Engineer: The target is the transition state regulatory protein AbrB: MKATGIVRKIDNLGRFVLPIEIRRAQGLTDGDLIDISRRGDTVVLRKEKSIGIARKMDHLGRVVIPMELRRLLEIKEGDPVEVFAHKNEIILRKYKVSYACAVTGEINYDNISLAGGKVILSPKALKNIAKEIKQLGLPV

The starting minibinder is: PPNVLEVTVDNETFFGNAYRFNGKSVLEILGDDGRLLLYADLDTGKVELRDKKYDKLSKKQKKEIKKMANELSKRLGGKPIIFEDD

Analyst: All structures and binding outcomes here are computed predictions, untested by experiment.

Engineer: What happens with R to K at position 20, V to I at 26, L to N at 30 and L to K at 49?

Analyst: That is a predicted loss. Binder K49 packs on target I20 but brings a positive charge near target R24, possibly causing repulsion. Binder N30 barely reaches target R8, and binder E28 loses its hold on target I20. No one substitution can be blamed, and the start remains the parent sequence.

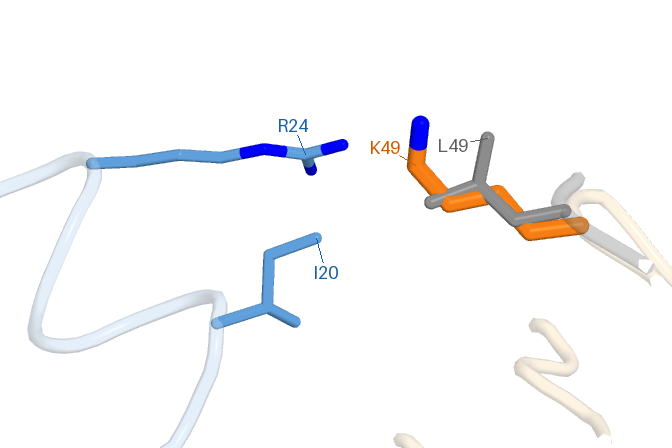
L to K at position 49 near target I20 and R24, with the old side chain gray, the new one orange and target residues blue. Dashes in these pictures mark polar contacts in a single prediction; the description keeps to bonds found in a majority of the models.

Engineer: What about Y to F at position 19 and E to Q at 28?

Analyst: A large predicted loss, with no reliable pose. In the parent sequence, Y19 rests on target G5, I6 and E21, while E28 forms a salt bridge with target R8 and a hydrogen bond to target I20's backbone. Removing either the hydroxyl or the charge could matter.

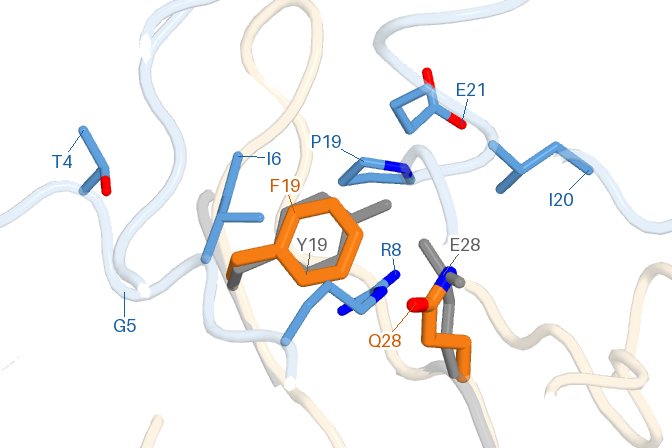
Y to F at 19 and E to Q at 28, overlaid on the earlier pose by target I6, R8, I20 and E21.

Engineer: Next is V to I at position 7, F to W at 15, G to N at 34 and E to K at 71.

Analyst: This step is predicted to boost binding and becomes the parent sequence. Binder W15 keeps the packing on target V7 and K9 and adds a hydrogen bond to that valine's backbone. Where glycine hardly made contact, binder N34 hydrogen-bonds to the backbone of target K9 and R15 and packs on target V17. These strand positions are the likely contributors, since 7 and 71 make no steady contact.

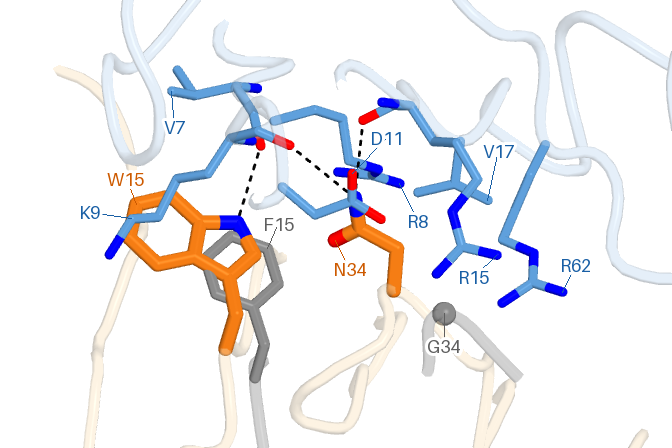
F to W at 15 and G to N at 34, with target V7, K9, R15 and V17.

Engineer: And E to M at position 28 alone?

Analyst: The predicted effect is negative. Methionine packs on target R8 and P19 but gives up the salt bridge and the backbone bond to target I20. Packing seems a poor replacement for the carboxylate.

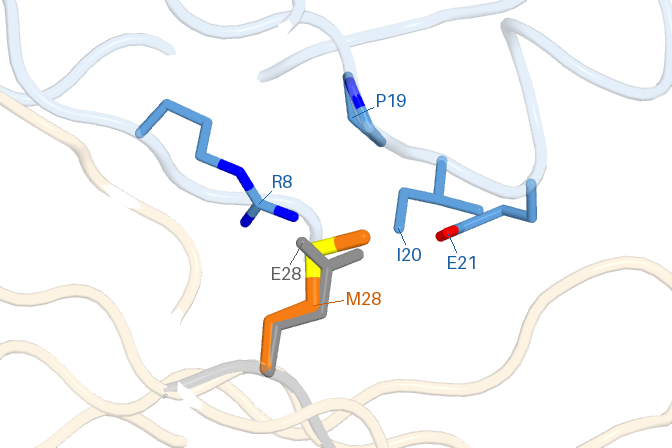
E to M at 28 by target R8, P19 and I20, with the old binder overlaid on the new pose.

Engineer: How about F to I at position 21, K to Y at 24, N to Y at 34 and Y to W at 39?

Analyst: Predicted binding is greatly diminished, and no dependable pose emerges. Binder F21, K24 and Y39 all met the target helix around E21, while binder N34 bonded to target backbone. With so much disturbed, the cause is unclear.

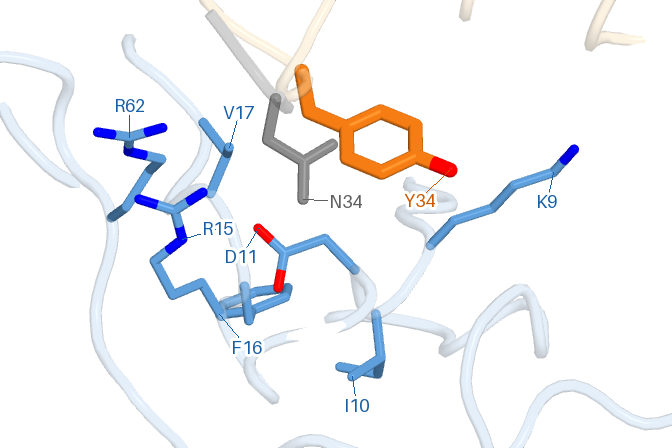
N to Y at 34, with target K9, R15 and V17.

Engineer: What does Y to F at position 19 do with N to T at 34?

Analyst: It gives a large predicted loss. Binder T34 packs on target D11 and V17 but lacks asparagine's backbone bonds, perhaps because it is shorter. Binder F19 keeps target I6 but loses target E21. Either could contribute.

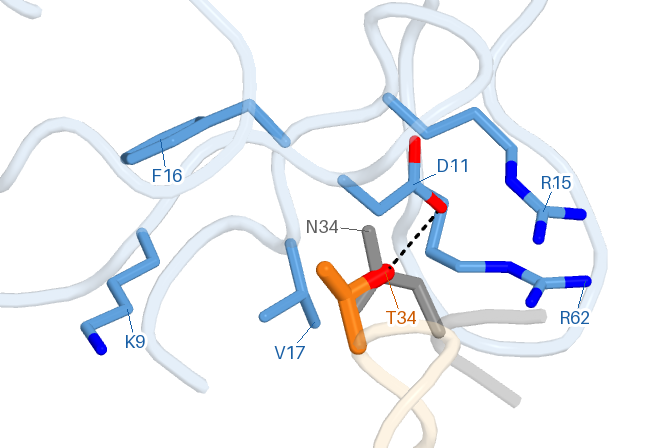
N to T at 34, with target K9, D11, R15 and V17.

Engineer: And N to R at position 3, N to K at 17, Y to F at 19 and N to Y at 34?

Analyst: The predicted effect is strongly negative, leaving no trustworthy pose. Binder N17 bonded to target R8 and the backbone of target G5 and V7. Lysine there might be repelled by the arginine, but the substitutions at 19 and 34 are suspects too.

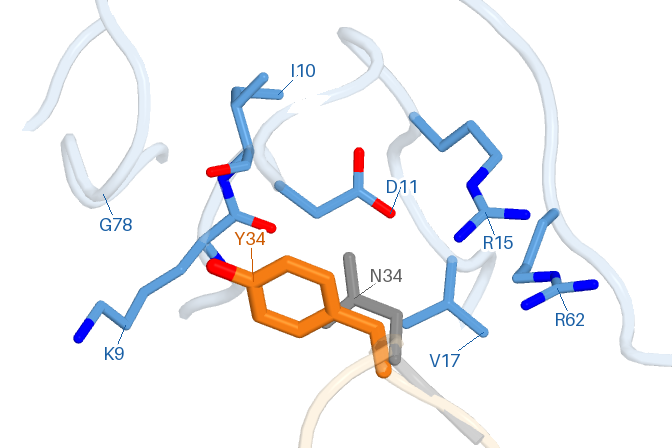
N to Y at 34, overlaid on the earlier pose by target K9, R15 and V17.

Engineer: What follows from V to A at position 26 and D to S at 32?

Analyst: A predicted gain, and both are carried forward. Alanine largely withdraws from target E21, while binder Y19 gains a hydrogen bond to that residue's backbone and packs on target P19. The smaller side chain may let the tyrosine settle in. Position 32 makes no steady contact either way.

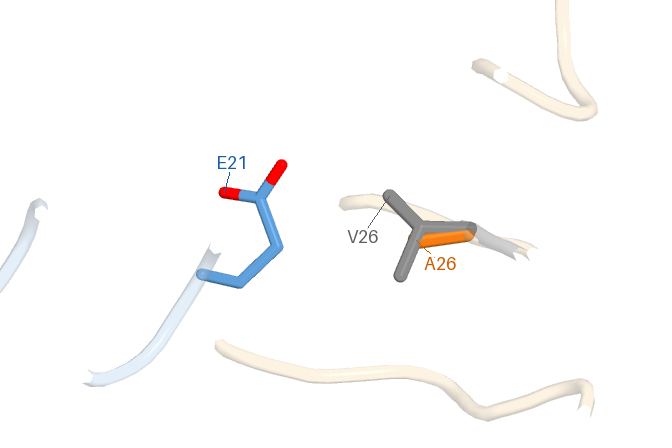
V to A at 26 by target E21, with the old binder overlaid on the new pose.

Engineer: What about E to L at position 28?

Analyst: This is predicted to diminish binding sharply, with no credible pose. Leucine can neither pair with target R8 nor hydrogen-bond to target I20, again suggesting a need for the carboxylate.

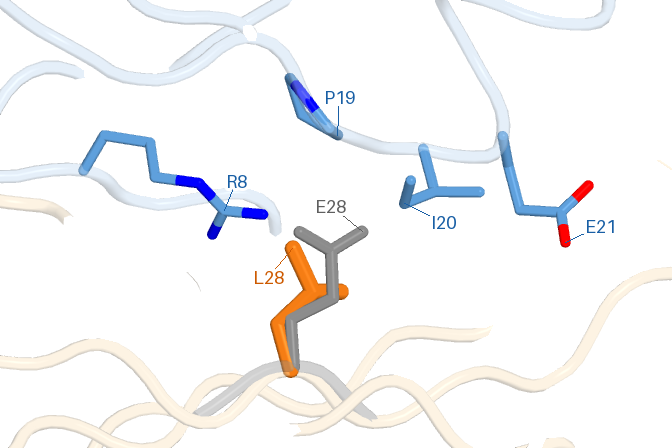
E to L at 28, overlaid on the earlier pose by target R8, P19 and I20.

Engineer: And N to F at position 17?

Analyst: The predicted effect is about neutral, so the parent sequence stays. Binder F17 trades asparagine's hydrogen bonds for packing on target V7 and R8, which apparently compensates here.

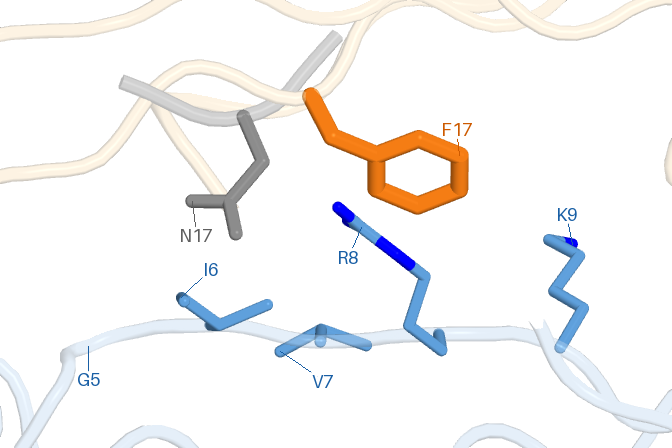
N to F at 17, with target G5, V7 and R8.

Engineer: Next is L to K at position 36 with E to G at 48.

Analyst: That brings a large predicted loss. Binder L36 packed on target I20, whereas lysine puts a like charge near target R8. Glycine removes binder E48's salt bridge with target R24. Both plausibly suit this arginine-rich surface poorly.

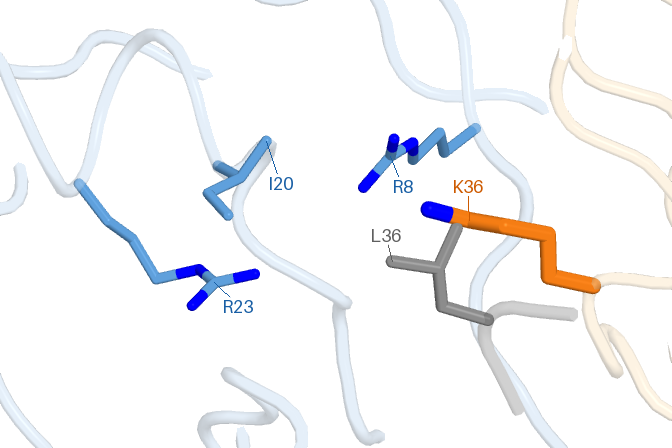
L to K at 36, with target R8, I20 and R23.

Engineer: How do Y to F at position 39 and R to I at 75 fare?

Analyst: They are predicted to diminish binding. Binder F39 still packs on target I20, E21 and R24, but without the hydroxyl it loses the hydrogen bonds to the latter pair. That is the likelier cause, although binder I75, grazing target Y109, may contribute.

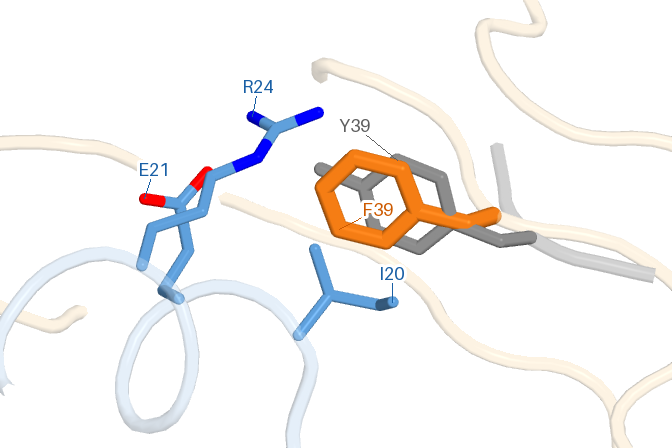
Y to F at 39, with target I20, E21 and R24.

Engineer: And A to L at position 26?

Analyst: A predicted loss. Leucine packs on target E21, but binder Y19 loses its contacts with target P19 and E21. Bulk here seems to crowd out a more useful neighbor.

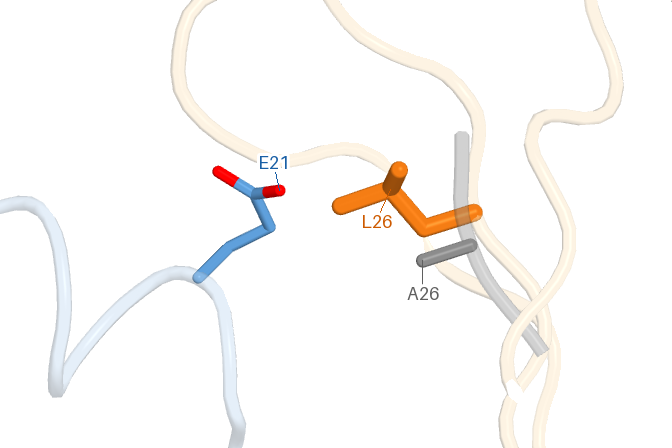
A to L at 26, beside target E21.

Engineer: What about L to M at position 76?

Analyst: The predicted effect is positive, making this the parent sequence. Neither side chain in this binder helix steadily touches the target. Binder R20 gains a backbone hydrogen bond with target T4, but binder K24 loses its salt bridge to target E21, so the contacts offer no clear explanation.

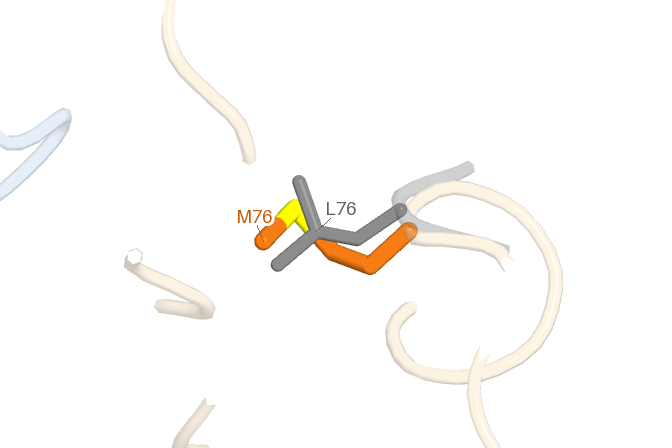
L to M at 76, with no target residue near enough to draw.

Engineer: And L to T at position 5 with Y to H at 39?

Analyst: Together they give a predicted loss. Binder T5 only brushes target N108 and Y109, where leucine packed. Binder H39 keeps the hydrogen bond to target E21 but not the one to target R24. Both replacements may be too short.

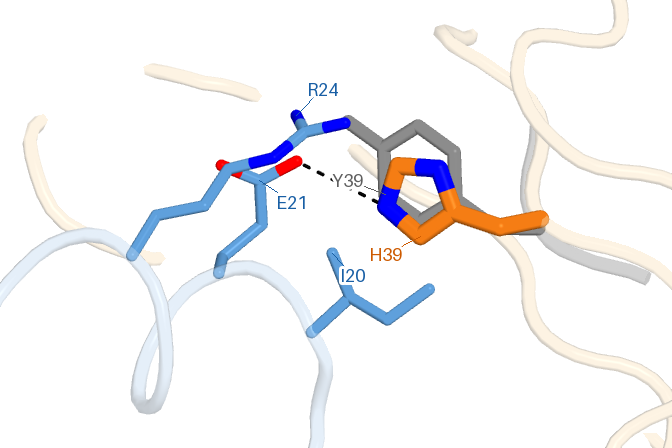
Y to H at 39, with target I20, E21 and R24.

Engineer: What if N to G at position 34 and M to L at 76 restore the starting residues?

Analyst: The predicted loss is large. Glycine forfeits the backbone bonds to target K9 and R15 and most contact with target V17. That supports asparagine's value, though the favorable substitution at 76 is also undone.

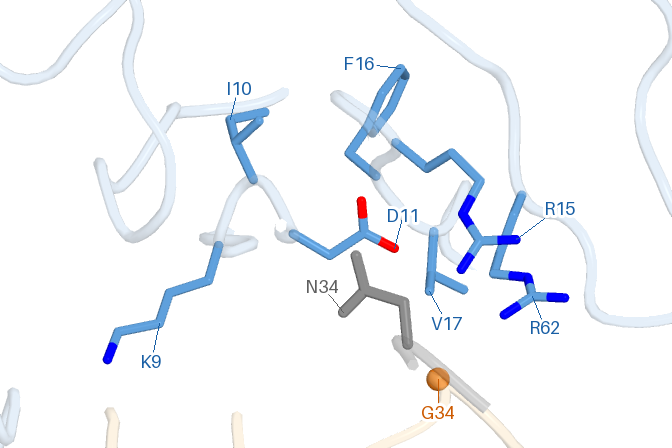
N to G at 34, with target K9, R15 and V17.

Engineer: How about P to Y at position 1, N to V at 3, E to W at 6 and R to M at 35?

Analyst: They are predicted to diminish binding greatly. Binder W6 packs on target K9, E106 and I107 but sacrifices the salt bridge to that lysine. Binder Y1 loses proline's contact with target Y99, while binder M35 still rests on target L60. The lost charge pair may be part of the cause.

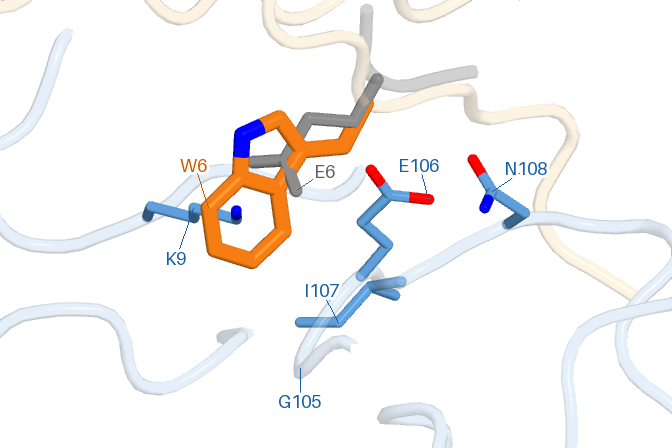
E to W at 6, with target K9, E106, I107 and N108.

Engineer: And E to G at position 6, R to K at 20, A to L at 26 and Y to M at 39?

Analyst: The predicted effect is negative. Binder G6 cannot pair with target K9, binder K20 loses the backbone bond to target T4, and binder M39 retains only packing on target I20. Leucine at 26 was already unfavorable alone, so the others' shares are uncertain.

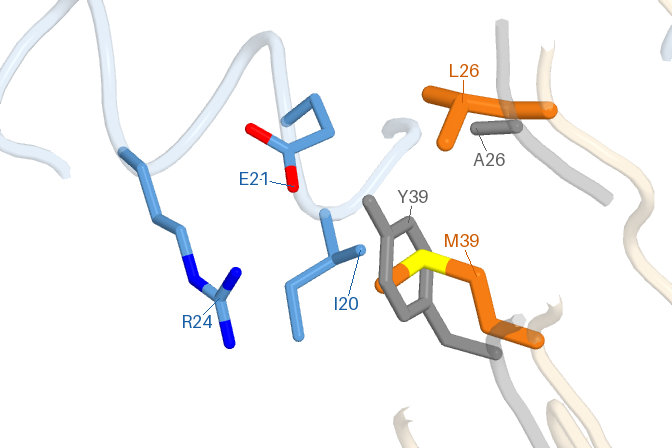
Y to M at 39 and A to L at 26, with target I20, E21 and R24.

Engineer: What about E to Y at position 28, R to W at 35, R to Y at 50 and K to M at 71?

Analyst: A large predicted loss, without a reliable pose. Binder R50's charge near target R23 and R24 goes, but so does the carboxylate that paired with target R8. The result fits the other replacements at 28 without isolating this one.

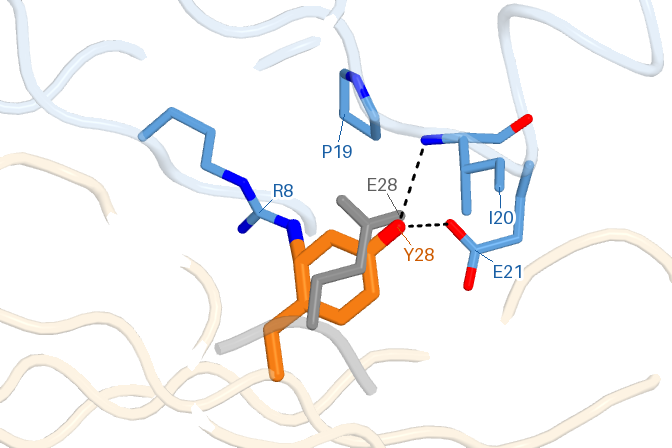
E to Y at 28, overlaid on the earlier pose by target R8, P19 and I20.

Engineer: Which design is best overall?

Analyst: The current parent sequence, a large predicted gain over the start, with a confidently modelled interface: PPNVLEITVDNETFWGNAYRFNGKSALEILGSDNRLLLYADLDTGKVELRDKKYDKLSKKQKKEIKKMANKLSKRMGGKPIIFEDD

It carries V to I at 7, F to W at 15, V to A at 26, D to S at 32, G to N at 34, E to K at 71 and L to M at 76.

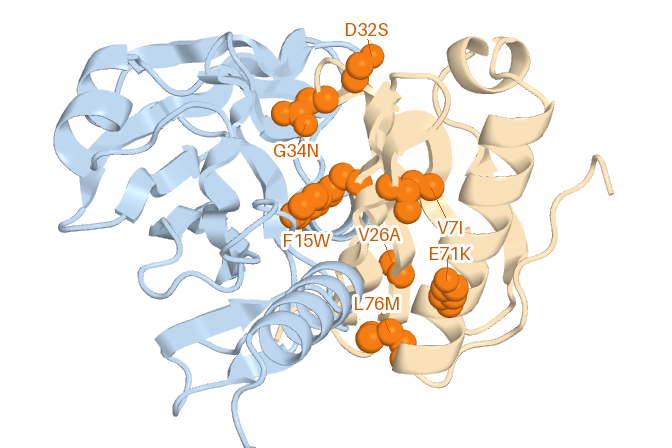
The final complex, target pale blue and binder pale orange, with side chains that differ from the start as orange spheres.

Engineer: What does this target want from a binder?

Analyst: The predictions favor binder strands offering acids to the target's basic residues: most clearly E28 to target R8, and probably E6 to target K9 and E48 to target R24. They also favor side chains that bond to target backbone, as binder N34 and W15 do.

Around target I20 and E21, the favored binder residues are tyrosines at 19 and 39, hydrophobic F21 and L36, and a small alanine at 26, though most were changed only in combination. Position 17 accepts asparagine or phenylalanine, and methionine is preferred at 76 for unclear reasons. The predictions argue against neutralizing 28, enlarging 26, removing the tyrosine hydroxyls, replacing N34, or putting lysines near the target's arginines.